How does an antibody hold a surface that is greasy in one place and charged in the next? The SH2 domain of the tyrosine-protein kinase Btk from Drosophila melanogaster poses that problem. The site offers exposed aromatic rings and a proline for packing, but basic and acidic side chains sit close by, and each needs a suitable partner or at least no clash of charge. The binder is an antibody Fv. Every structure here is modelled, and every effect on binding is a computed estimate of the interface, not a laboratory result.

The target sequence: WYVGDMSRQRAESLLKQGDKEGCFVVRKSSTKGLYTLSLHTKVPQSHVKHYHIKQNARCEYYLSEKHCCETIPDLINYHRHNSGGLACRLKSSP
The starting binder, heavy chain then light chain: VH: QVQLVQSGAEVKKPGSSVKVSCKASGGIFSLIPISWVRQAPGQGLEWMGGILPTTGKANYAQKFQGRVTITADESTSTAYMELSSLRSEDTAVYYCARGGEYGSGRSFLYWGRGTLVTVSS VL: DIQMTQSPSTLSASVGDRVTITCRASEGIDVEVAWYQQKPGKAPKLLIYKDDNLQSGVPSRFSGSRSGTEFTLTISSLQPDDFATYYCQQQRGYIFTFGGGTKVEIK

Backbone model:
């Protein structure tokens, strides 16, 4: 699910082509040193949402301040089971 | 699961530098920090520094700041540690190590076998 | 960098003994500690992470505990395989420090 330097536009195309609720990738953000989660949802209609993965002063990653993880893989695994402010749970990757 | 394969032993002269490699297989290389730890003969473990491969951001122990450079190459899943201005007291086994992707935090779950660097005239 | 003071540096014990090894962090509110075992010629092996969590595959006779800035590794009943050198390690963010080590020797 990690796609590195993939552009926002290419991530949107890839996820829309797959046409699956909860399909996602993680890519490098245009903001240096940060990451973006791109997530396909069909509610209210098929579109891709982009979420900045943030980091706190303890160098922990989060999408919501209610749950921080020491690694991005662990954060992704948490959000497979908890939408936590995302449009839906993380289900699959291309 | 995750395996860390280090480059072979090296013999160096004082004042030179050494670059040790650590190739990772299994897991997600880019998103997990990898660290370098050394152990001089009969001595304890010393953390030298680490890097997050995807950002290229390295952190160093104060003792090694200015002499050590840690880099990573995402395309080959390989981390590097370069130590410059070598002295005889830099003779040690140099390990790469990293944490697990889940559960164990940043504690060093996976270790390379070590690379002996000998500094002698 | 946080300093880790590990004691004792050497410990002589017999099979079946209860063994206790201590580390103290120089500052401590947000420090987490791991414990490693190392045998001669081998890389260290993770035993305990996040103060008191037993790593998968590690015998239950190993345990970790914390009181303020003082951290303890306990072996409830020492076995022949446990004669080794033990290291504590602190973590804060991406910065790590090892203790000086404790060599556990046969009496």
């Amino acid at each position: 699910w990690y796609v590195g330097d993939m552009s926002r536009q290419r991530a949107e195309s890839l996820l829309k082509q797959g046409d699956k609720e909860g399909c996602f990738v993680v890519r490098k953000s245009s903001t240096k040193g940060l990451y973006t989660l791109s997530l396909h949802t069909k509610v209210p209609q098929s579109h891709v949402k982009h979420y900045h993965i943030k980091q706190n002063a303890r160098c922990e990653y989060y999408l919501s301040e209610k749950h921080c993880c020491e690694t991005i893989p662990d954060l992704i695994n948490y959000h497979r089971h908890n939408s936590g402010g995302l449009a839906c749970r993380l289900k699959s990757s291309p | 699961q995750v395996q860390l394969v280090q480059s072979g032993a090296e013999v160096k002269k004082p004042g030179s530098s050494v670059k040790v490699s650590c190739k990772a297989s299994g897991g997600i290389f880019s998103l997990i920090p990898i660290s370098w730890v050394r152990q001089a003969p009969g001595q304890g473990l010393e953390w030298m520094g680490g890097i997050l491969p995807t950002t290229g951001k390295a952190n160093y122990a104060q003792k090694f700041q200015g002499r050590v450079t840690i880099t990573a190459d995402e395309s080959t899943s390989t981390a590097y540690m370069e130590l410059s201005s070598l002295r005889s007291e830099d003779t040690a086994v140099y390990y790469c190590a990293r944490g697990g992707e889940y559960g164990s935090g940043r504690s060093f779950l996976y270790w390379g076998r070590g690379t002996l660097v000998t500094v002698s005239s | 960098d946080i300093q880790m003071t590990q004691s004792p540096s050497t410990l002589s014990a017999s099979v079946g003994d209860r063994v206790t090894i201590t580390c103290r962090a120089s500052e401590g509110i947000d420090v987490e500690v791991a414990w490693y075992q190392q045998k001669p010629g081998k890389a260290p092996k993770l035993l305990i992470y996040k103060d008191d969590n037993l790593q998968s595959g590690v015998p239950s006779r190993f345990s970790g505990s914390r009181s303020g800035t003082e951290f303890t590794l306990t072996i409830s009943s020492l076995q022949p395989d446990d004669f080794a050198t033990y290291y504590c390690q602190q973590q804060r963010g991406y910065i790590f420090t090892f203790g000086g080590g404790t060599k556990v020797e046969i009496k």

Residues marked H: or L: belong to the binder's heavy or light chain, and those without a prefix belong to the target. Numbering runs straight along each chain. At the start, H:L31 packs among W1, Y2, Y35 and I72, H:Y102 lies on P73, D74 and N77, and H:R106 and L:K50 face the acidic E70. Each candidate below changes the parent sequence, meaning the best design so far.

Begin in CDR-H2, where H:T55 only grazes the target's G33 and Y35. Would you be so kind as to tell me whether the H:T55->D variant is predicted to bind the target more tightly or more loosely than the parent sequence does?

More tightly, and by a large margin in the prediction. H:D55 still makes only light contact, now with K28 and Y35. A likely reason is charge: an acid suits the neighborhood of the basic K28, even though H:E74 gives up its own salt bridge with that lysine. The parent sequence now carries H:D55.

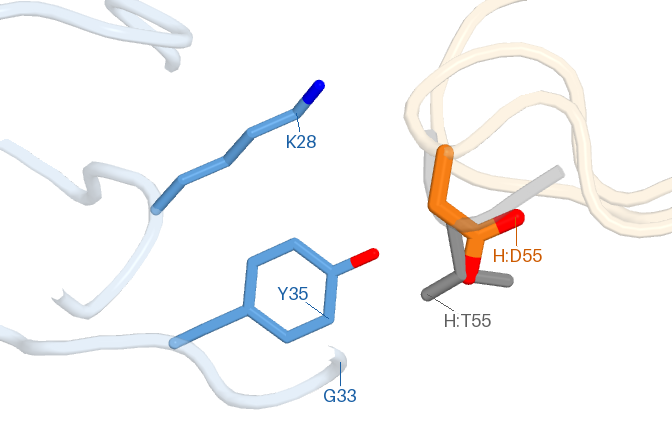
Close-up of H:T55->D, with the old side chain gray, the new one orange, and the target's K28, G33 and Y35 blue. The close-ups each come from a single predicted structure, whose polar contacts are dashed; a bond that most other predictions lack is treated as absent in the text.

Next door, H:T54 hydrogen-bonds to Y2, packs on Y2, K28 and Y35, and gives K28 a backbone hydrogen bond. In CDR-H3, H:Y102 packs on P73, D74 and N77. With respect to the target, is the H:T54->W/H:Y102->T variant predicted to bind more tightly than the parent sequence?

No; predicted binding is far weaker. The model settles on no reliable arrangement, so there are no new contacts to read. One substitution adds a large ring and the other removes one, and either could be responsible; the pair cannot be separated here. The parent sequence is unchanged.

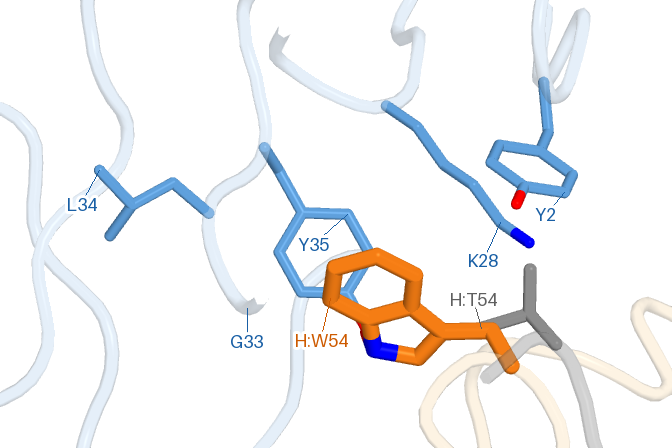
Close-up of H:T54->W, with the target's Y2, K28, G33, L34 and Y35.

Now consider four positions together. H:D55 lies lightly against K28 and Y35, and H:S104 just reaches E70. H:R106 and L:K50 both pack on E70 and form salt bridges with it, and H:R106 adds a backbone hydrogen bond. If H:D55->S/H:S104->G/H:R106->F/L:K50->E were the only difference from the parent sequence, would predicted binding remain the same?

No, it would decrease, and greatly. Again no dependable pose emerges. The set removes two positive charges facing E70 and puts an acid in place of one of them, which plausibly hurts, but the blame cannot be divided among the four substitutions. The parent sequence stays as it was.

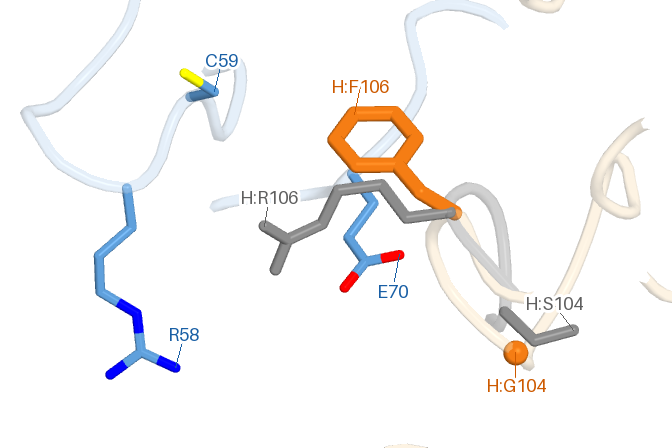
Close-up of H:R106->F and H:S104->G, with the variant laid onto the earlier design's pose beside the target's R58, C59 and E70.

Take H:R106 alone, with its salt bridge, packing and backbone hydrogen bond all directed at E70. How would H:R106->Q be predicted to change the interaction with the target?

It would weaken it. H:Q106 keeps the packing and the backbone hydrogen bond to E70, while its side chain hydrogen-bonds to the backbone of R58 and C59. What goes missing is any polar side-chain bond to E70 itself, and L:K50 loses its salt bridge there too. Neutral glutamine probably answers the acid less well. H:R106 remains in the parent sequence.

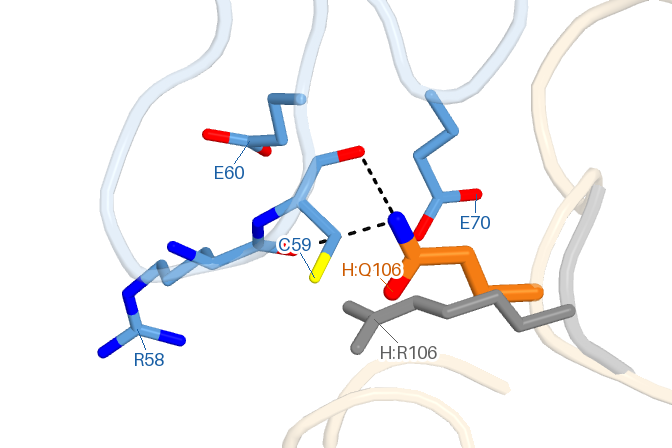
Close-up of H:R106->Q, with the target's R58, C59, E60 and E70.

Turn to the greasy side. H:L31 in CDR-H1 packs on W1, Y2, Y35, I72 and P73, while H:E101 in CDR-H3 gives T71 a backbone hydrogen bond. What is the expected affinity change for the H:L31->W/H:E101->H variant?

A large decrease. The predicted complex is too uncertain to show what either new residue touches. Tryptophan may be too bulky for leucine's place, but the change at H:E101 came with it, so this remains a guess. Neither substitution is kept.

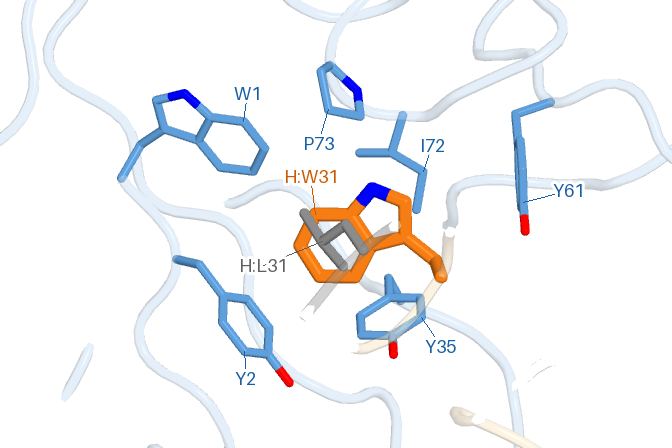
Close-up of H:L31->W, with the target's W1, Y2, Y35, Y61, I72 and P73.

What about a smaller residue in the same place? H:L31 still packs on those five target residues, and H:G105 makes a backbone hydrogen bond to E70. Could you kindly say whether the H:L31->V/H:G105->S variant is predicted to bind more tightly or more loosely than the parent sequence?

More loosely, unfortunately, and by a wide margin. The modelled pose is once more unreliable. Valine is shorter than leucine and may fill the space less well, yet the serine arrived at the same time and cannot be cleared. The parent sequence still has H:L31 and H:G105.

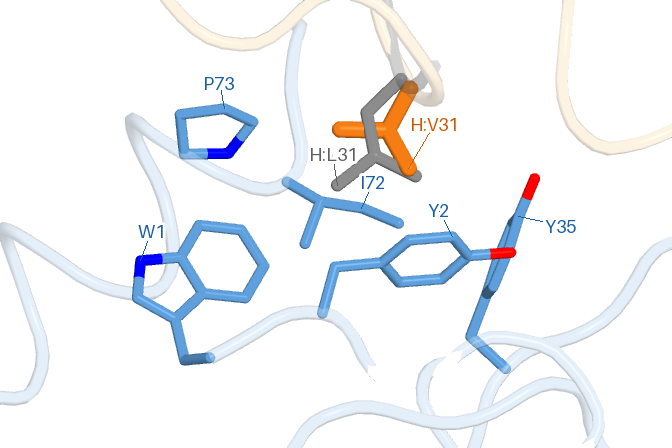
Close-up of H:L31->V, with the target's W1, Y2, Y35, I72 and P73.

Here four substitutions come together again. H:T54 bonds to Y2 and K28 and packs on Y2, K28 and Y35; H:R106 engages E70 by salt bridge, packing and backbone; H:K57 and L:Q91 have no lasting contact with the target. Does the H:T54->S/H:K57->T/H:R106->H/L:Q91->N variant bind more tightly than the parent sequence, as far as the prediction goes?

Yes, it is predicted to bind more tightly. H:S54 keeps the backbone bond to K28 and now hydrogen-bonds to Y35. H:H106 bonds through its side chain to E70 and to the backbone of C59, so histidine plausibly offers this spot a useful polar group. The salt bridge from L:K50 to E70 disappears, while H:E74 regains one with K28. No single substitution can claim the gain, but all four join the parent sequence.

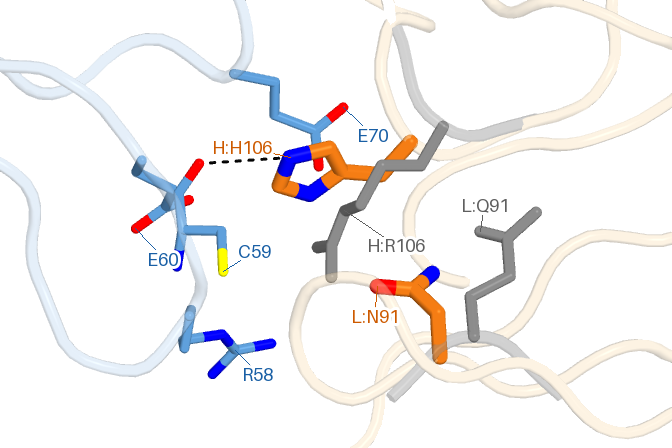
Close-up of H:R106->H and L:Q91->N, with the target's R58, C59, E60 and E70.

The new H:H106 packs on C59 and E70, hydrogen-bonds to E70 through both backbone and side chain, and also reaches the backbone of C59. If H:H106->F were the only difference from the parent sequence, would predicted binding remain the same?

No, it would decrease. H:F106 packs more widely, on R58, C59, E60 and E70, and retains the backbone hydrogen bond. Its side chain, however, cannot make the polar bonds that histidine made. Next to an acid, that loss probably outweighs the extra packing. H:H106 stays.

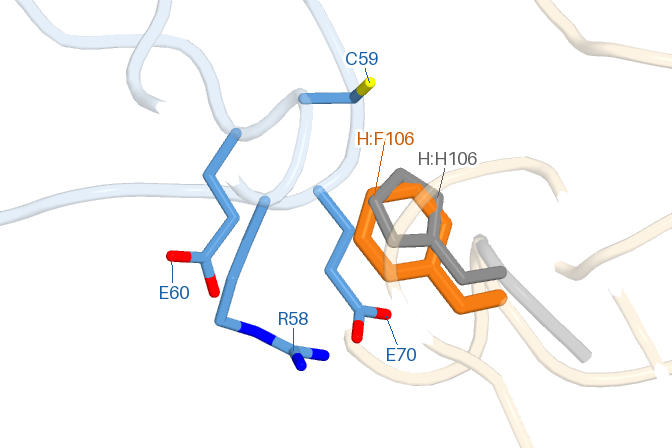
Close-up of H:H106->F, with the target's R58, C59, E60 and E70.

Return to H:L31, now packing on W1, Y2, Y35 and I72, and change nothing else. How would H:L31->F be predicted to alter the interaction with the target?

It would weaken it greatly. H:F31 touches all the same residues and adds P73, while H:I32 loses its own packing on P73. A contact list alone would not foretell so large a drop. The likeliest inference is that a rigid ring fits here less comfortably than leucine. The parent sequence keeps H:L31.

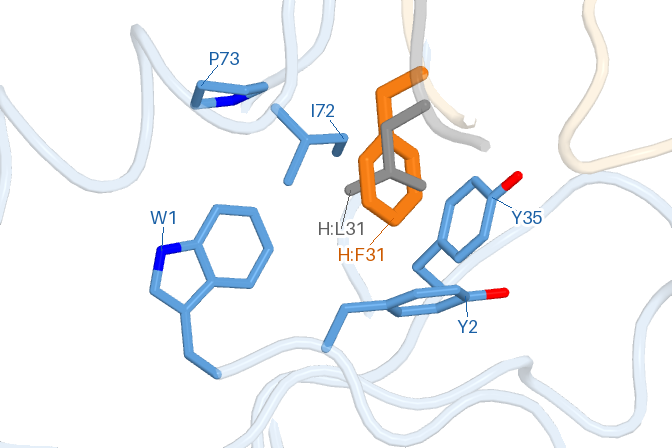
Close-up of H:L31->F, with the target's W1, Y2, Y35, I72 and P73.

Two loops change next. H:I28 packs on W1 and H:S30 on Y2; L:D30 brushes R58, and L:I29 has no lasting target contact. What affinity change is expected for the H:I28->T/H:S30->A/L:I29->L/L:D30->N variant?

A large decrease. H:T28 loses its hold on W1, H:A30 still packs on Y2, and L:N30 packs on R58. Elsewhere, L:R92 comes near R58, like charge facing like, and H:H106 drops its bond and packing at C59 and its side-chain bond to E70. Replacing greasy isoleucine with polar threonine beside W1 may contribute, but the four effects are tangled. None is carried forward.

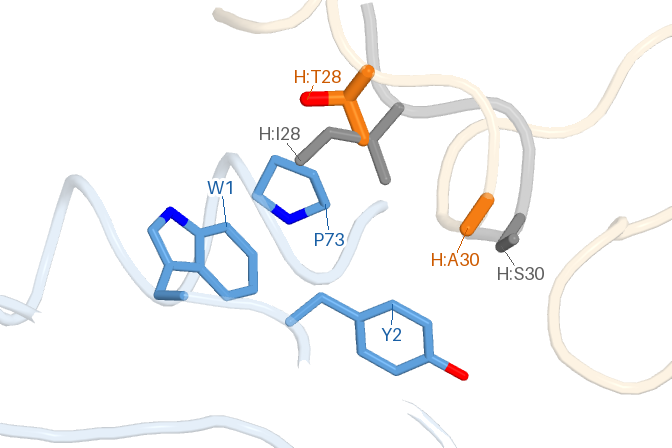
Close-up of H:S30->A and H:I28->T, with the target's W1, Y2 and P73.

Consider another group in the heavy chain. H:S30 packs on Y2, H:L31 on W1, Y2, Y35 and I72, H:L52 lightly meets Y35 and Y61, and H:G103 gives D74 a backbone hydrogen bond. Might I ask whether the H:S30->H/H:L31->I/H:L52->Y/H:G103->S variant is predicted to bind more tightly or more loosely than the parent sequence?

Much more loosely. No trustworthy pose remains to explain it. Isoleucine is as greasy as leucine but differently branched, so shape may matter at H:31; three companions make that only a possibility. The parent sequence does not change.

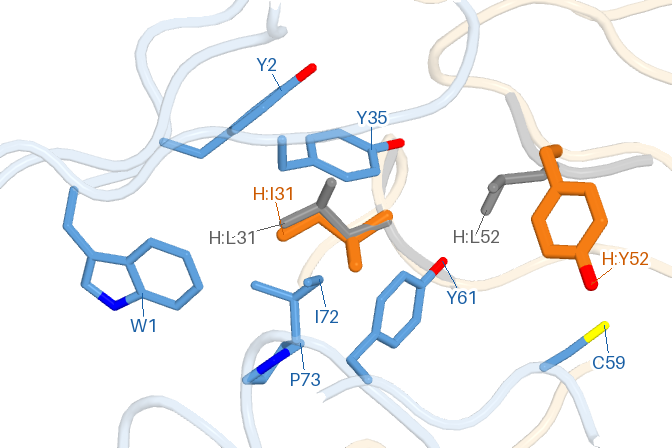
Close-up of H:L31->I and H:L52->Y, with the variant laid onto the earlier design's pose beside the target's W1, Y2, Y35, C59, Y61, I72 and P73.

H:S30, a small polar residue packing on Y2, can be tested by itself. Is the H:S30->M variant predicted to bind the target more tightly than the parent sequence?

No; predicted binding is weaker. H:M30 still packs on Y2, and the salt bridge between H:E74 and K28 is lost. That loss is a poor explanation alone, since H:T55->D brought it too and still gained. Perhaps the longer, greasy side chain suits the spot less well, but the contacts do not settle it. H:S30 is retained.

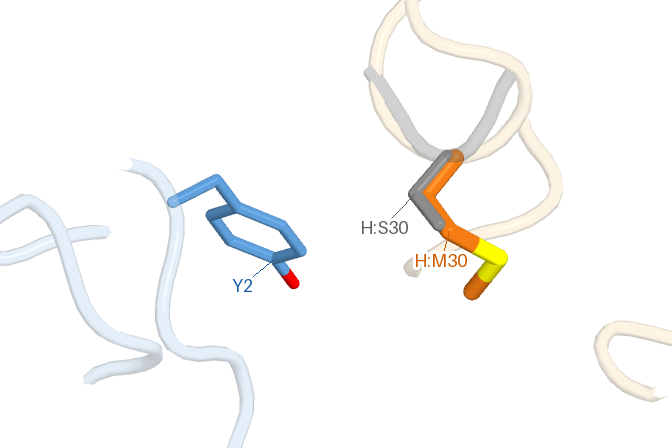
Close-up of H:S30->M, with the target's Y2.

Now H:L31 changes along with three others: H:Y102, packing on P73, D74 and N77; H:S104, at the edge of E70; and L:D30, at the edge of R58. Would predicted binding stay the same if H:L31->Y/H:Y102->P/H:S104->T/L:D30->H were the only difference from the parent sequence?

No, it would decrease sharply. The model gives no firm placement for the new residues. Losing the aromatic ring of H:Y102 and adding one at H:31 are both plausible harms, though neither is isolated. All four positions keep their earlier residues.

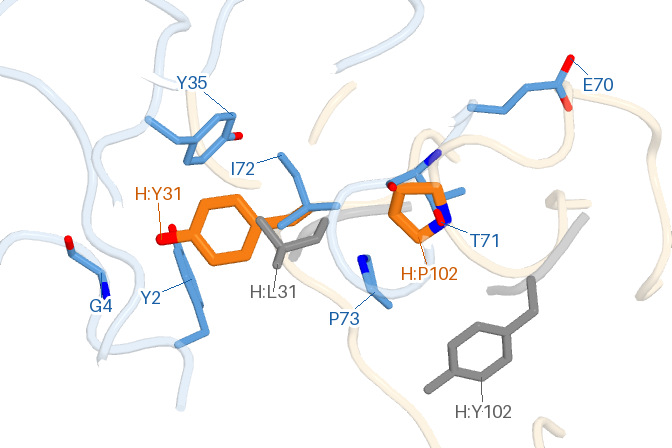
Close-up of H:L31->Y and H:Y102->P, with the variant laid onto the earlier design's pose beside the target's Y2, G4, Y35, E70, T71, I72 and P73.

In CDR-L1, L:E32 sits close to E60 and E70, acid facing acid. In CDR-H3, H:G103 gives D74 a backbone hydrogen bond. How would H:G103->S/L:E32->K be predicted to change the interaction with the target?

It would strengthen it. Neither H:S103 nor L:K32 holds a steady contact, but the backbone of H:E101 takes up a hydrogen bond with the backbone of D74. H:Y102 no longer packs on D74, and H:E74 again lets go of K28. Removing the clash of like charges is a sensible reason for the gain, though the serine's share is unknown. Both substitutions enter the parent sequence.

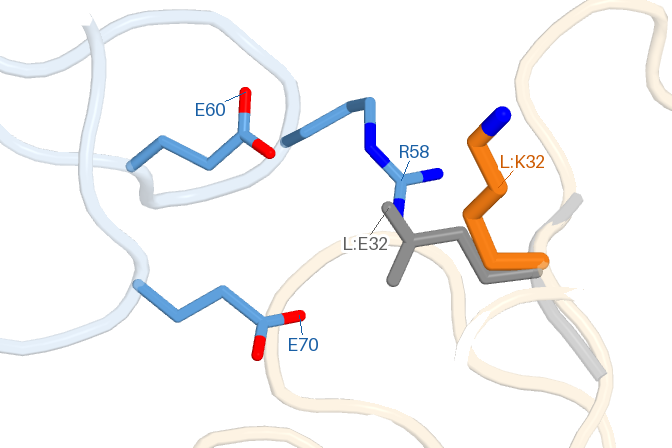
Close-up of L:E32->K, with the target's R58, E60 and E70.

Finally, look at a residue with no steady target contact, L:D51 in CDR-L2. What is the expected affinity change for the L:D51->A variant?

A decrease. L:A51 touches nothing either, yet contacts shift elsewhere. L:K32 gains a salt bridge with E60 and packs on E70, and H:I28 reaches P73; meanwhile H:G105 loses its backbone bond to E70, and H:H106 loses its bond and packing at C59. The losses may outweigh the gains, but the contacts do not show why removing this acid causes them. L:D51 stays.

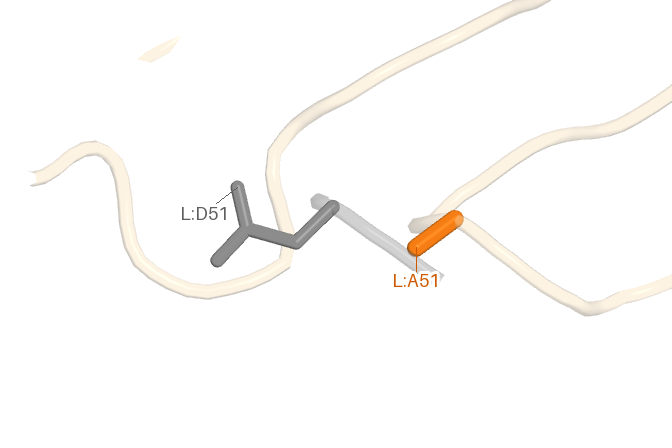
Close-up of L:D51->A, where no target residue is close enough to be drawn.

The best design overall is therefore the parent sequence that includes H:G103->S/L:E32->K. It also carries H:T54->S, H:T55->D, H:K57->T, H:R106->H and L:Q91->N. It is predicted to bind far better than the starting binder, with moderate confidence in the modelled interface.

The final binder, heavy chain then light chain: VH: QVQLVQSGAEVKKPGSSVKVSCKASGGIFSLIPISWVRQAPGQGLEWMGGILPSDGTANYAQKFQGRVTITADESTSTAYMELSSLRSEDTAVYYCARGGEYSSGHSFLYWGRGTLVTVSS VL: DIQMTQSPSTLSASVGDRVTITCRASEGIDVKVAWYQQKPGKAPKLLIYKDDNLQSGVPSRFSGSRSGTEFTLTISSLQPDDFATYYCQQNRGYIFTFGGGTKVEIK

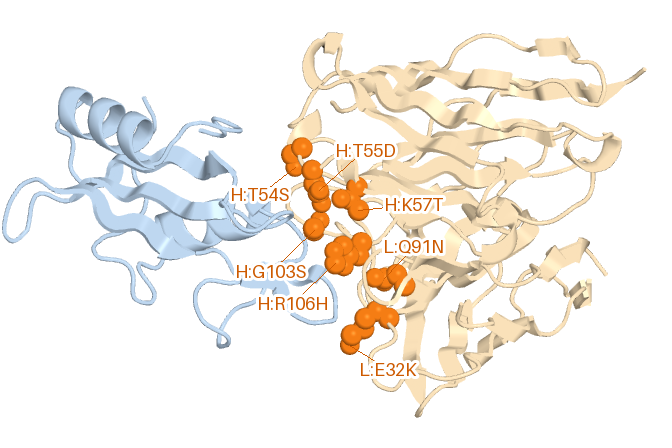
The whole final complex, with the target pale blue, the binder pale orange, and the side chains that differ from the start shown as orange spheres.

What, then, does this target want from a binder? The predictions favor leucine at H:31, set among W1, Y2, Y35 and I72. Every replacement tried there fares far worse, although only phenylalanine was tested alone. Beside it, H:I28 and H:I32 supply greasy contacts to W1, T71 and P73, and a small H:S30 is preferred to methionine against Y2. An acid at H:55, near K28, has the clearest support, a large predicted gain from a single substitution.

Facing E70, the predictions favor a side chain at H:106 that can bond to the acid. Histidine is in the best design and phenylalanine is worse in its place; glutamine is worse than arginine. Histidine's advantage over arginine was never isolated. On the light chain, keeping L:K50 and avoiding an acid at L:32 both fit the charge of E60 and E70, though each was tested only in company. H:Y102 seems worth keeping against P73 and N77, with the same caution. Above all, avoid judging a substitution by its number of contacts: H:F31 and H:F106 both touch more of the target than the residues they replace, and both are predicted to bind less well.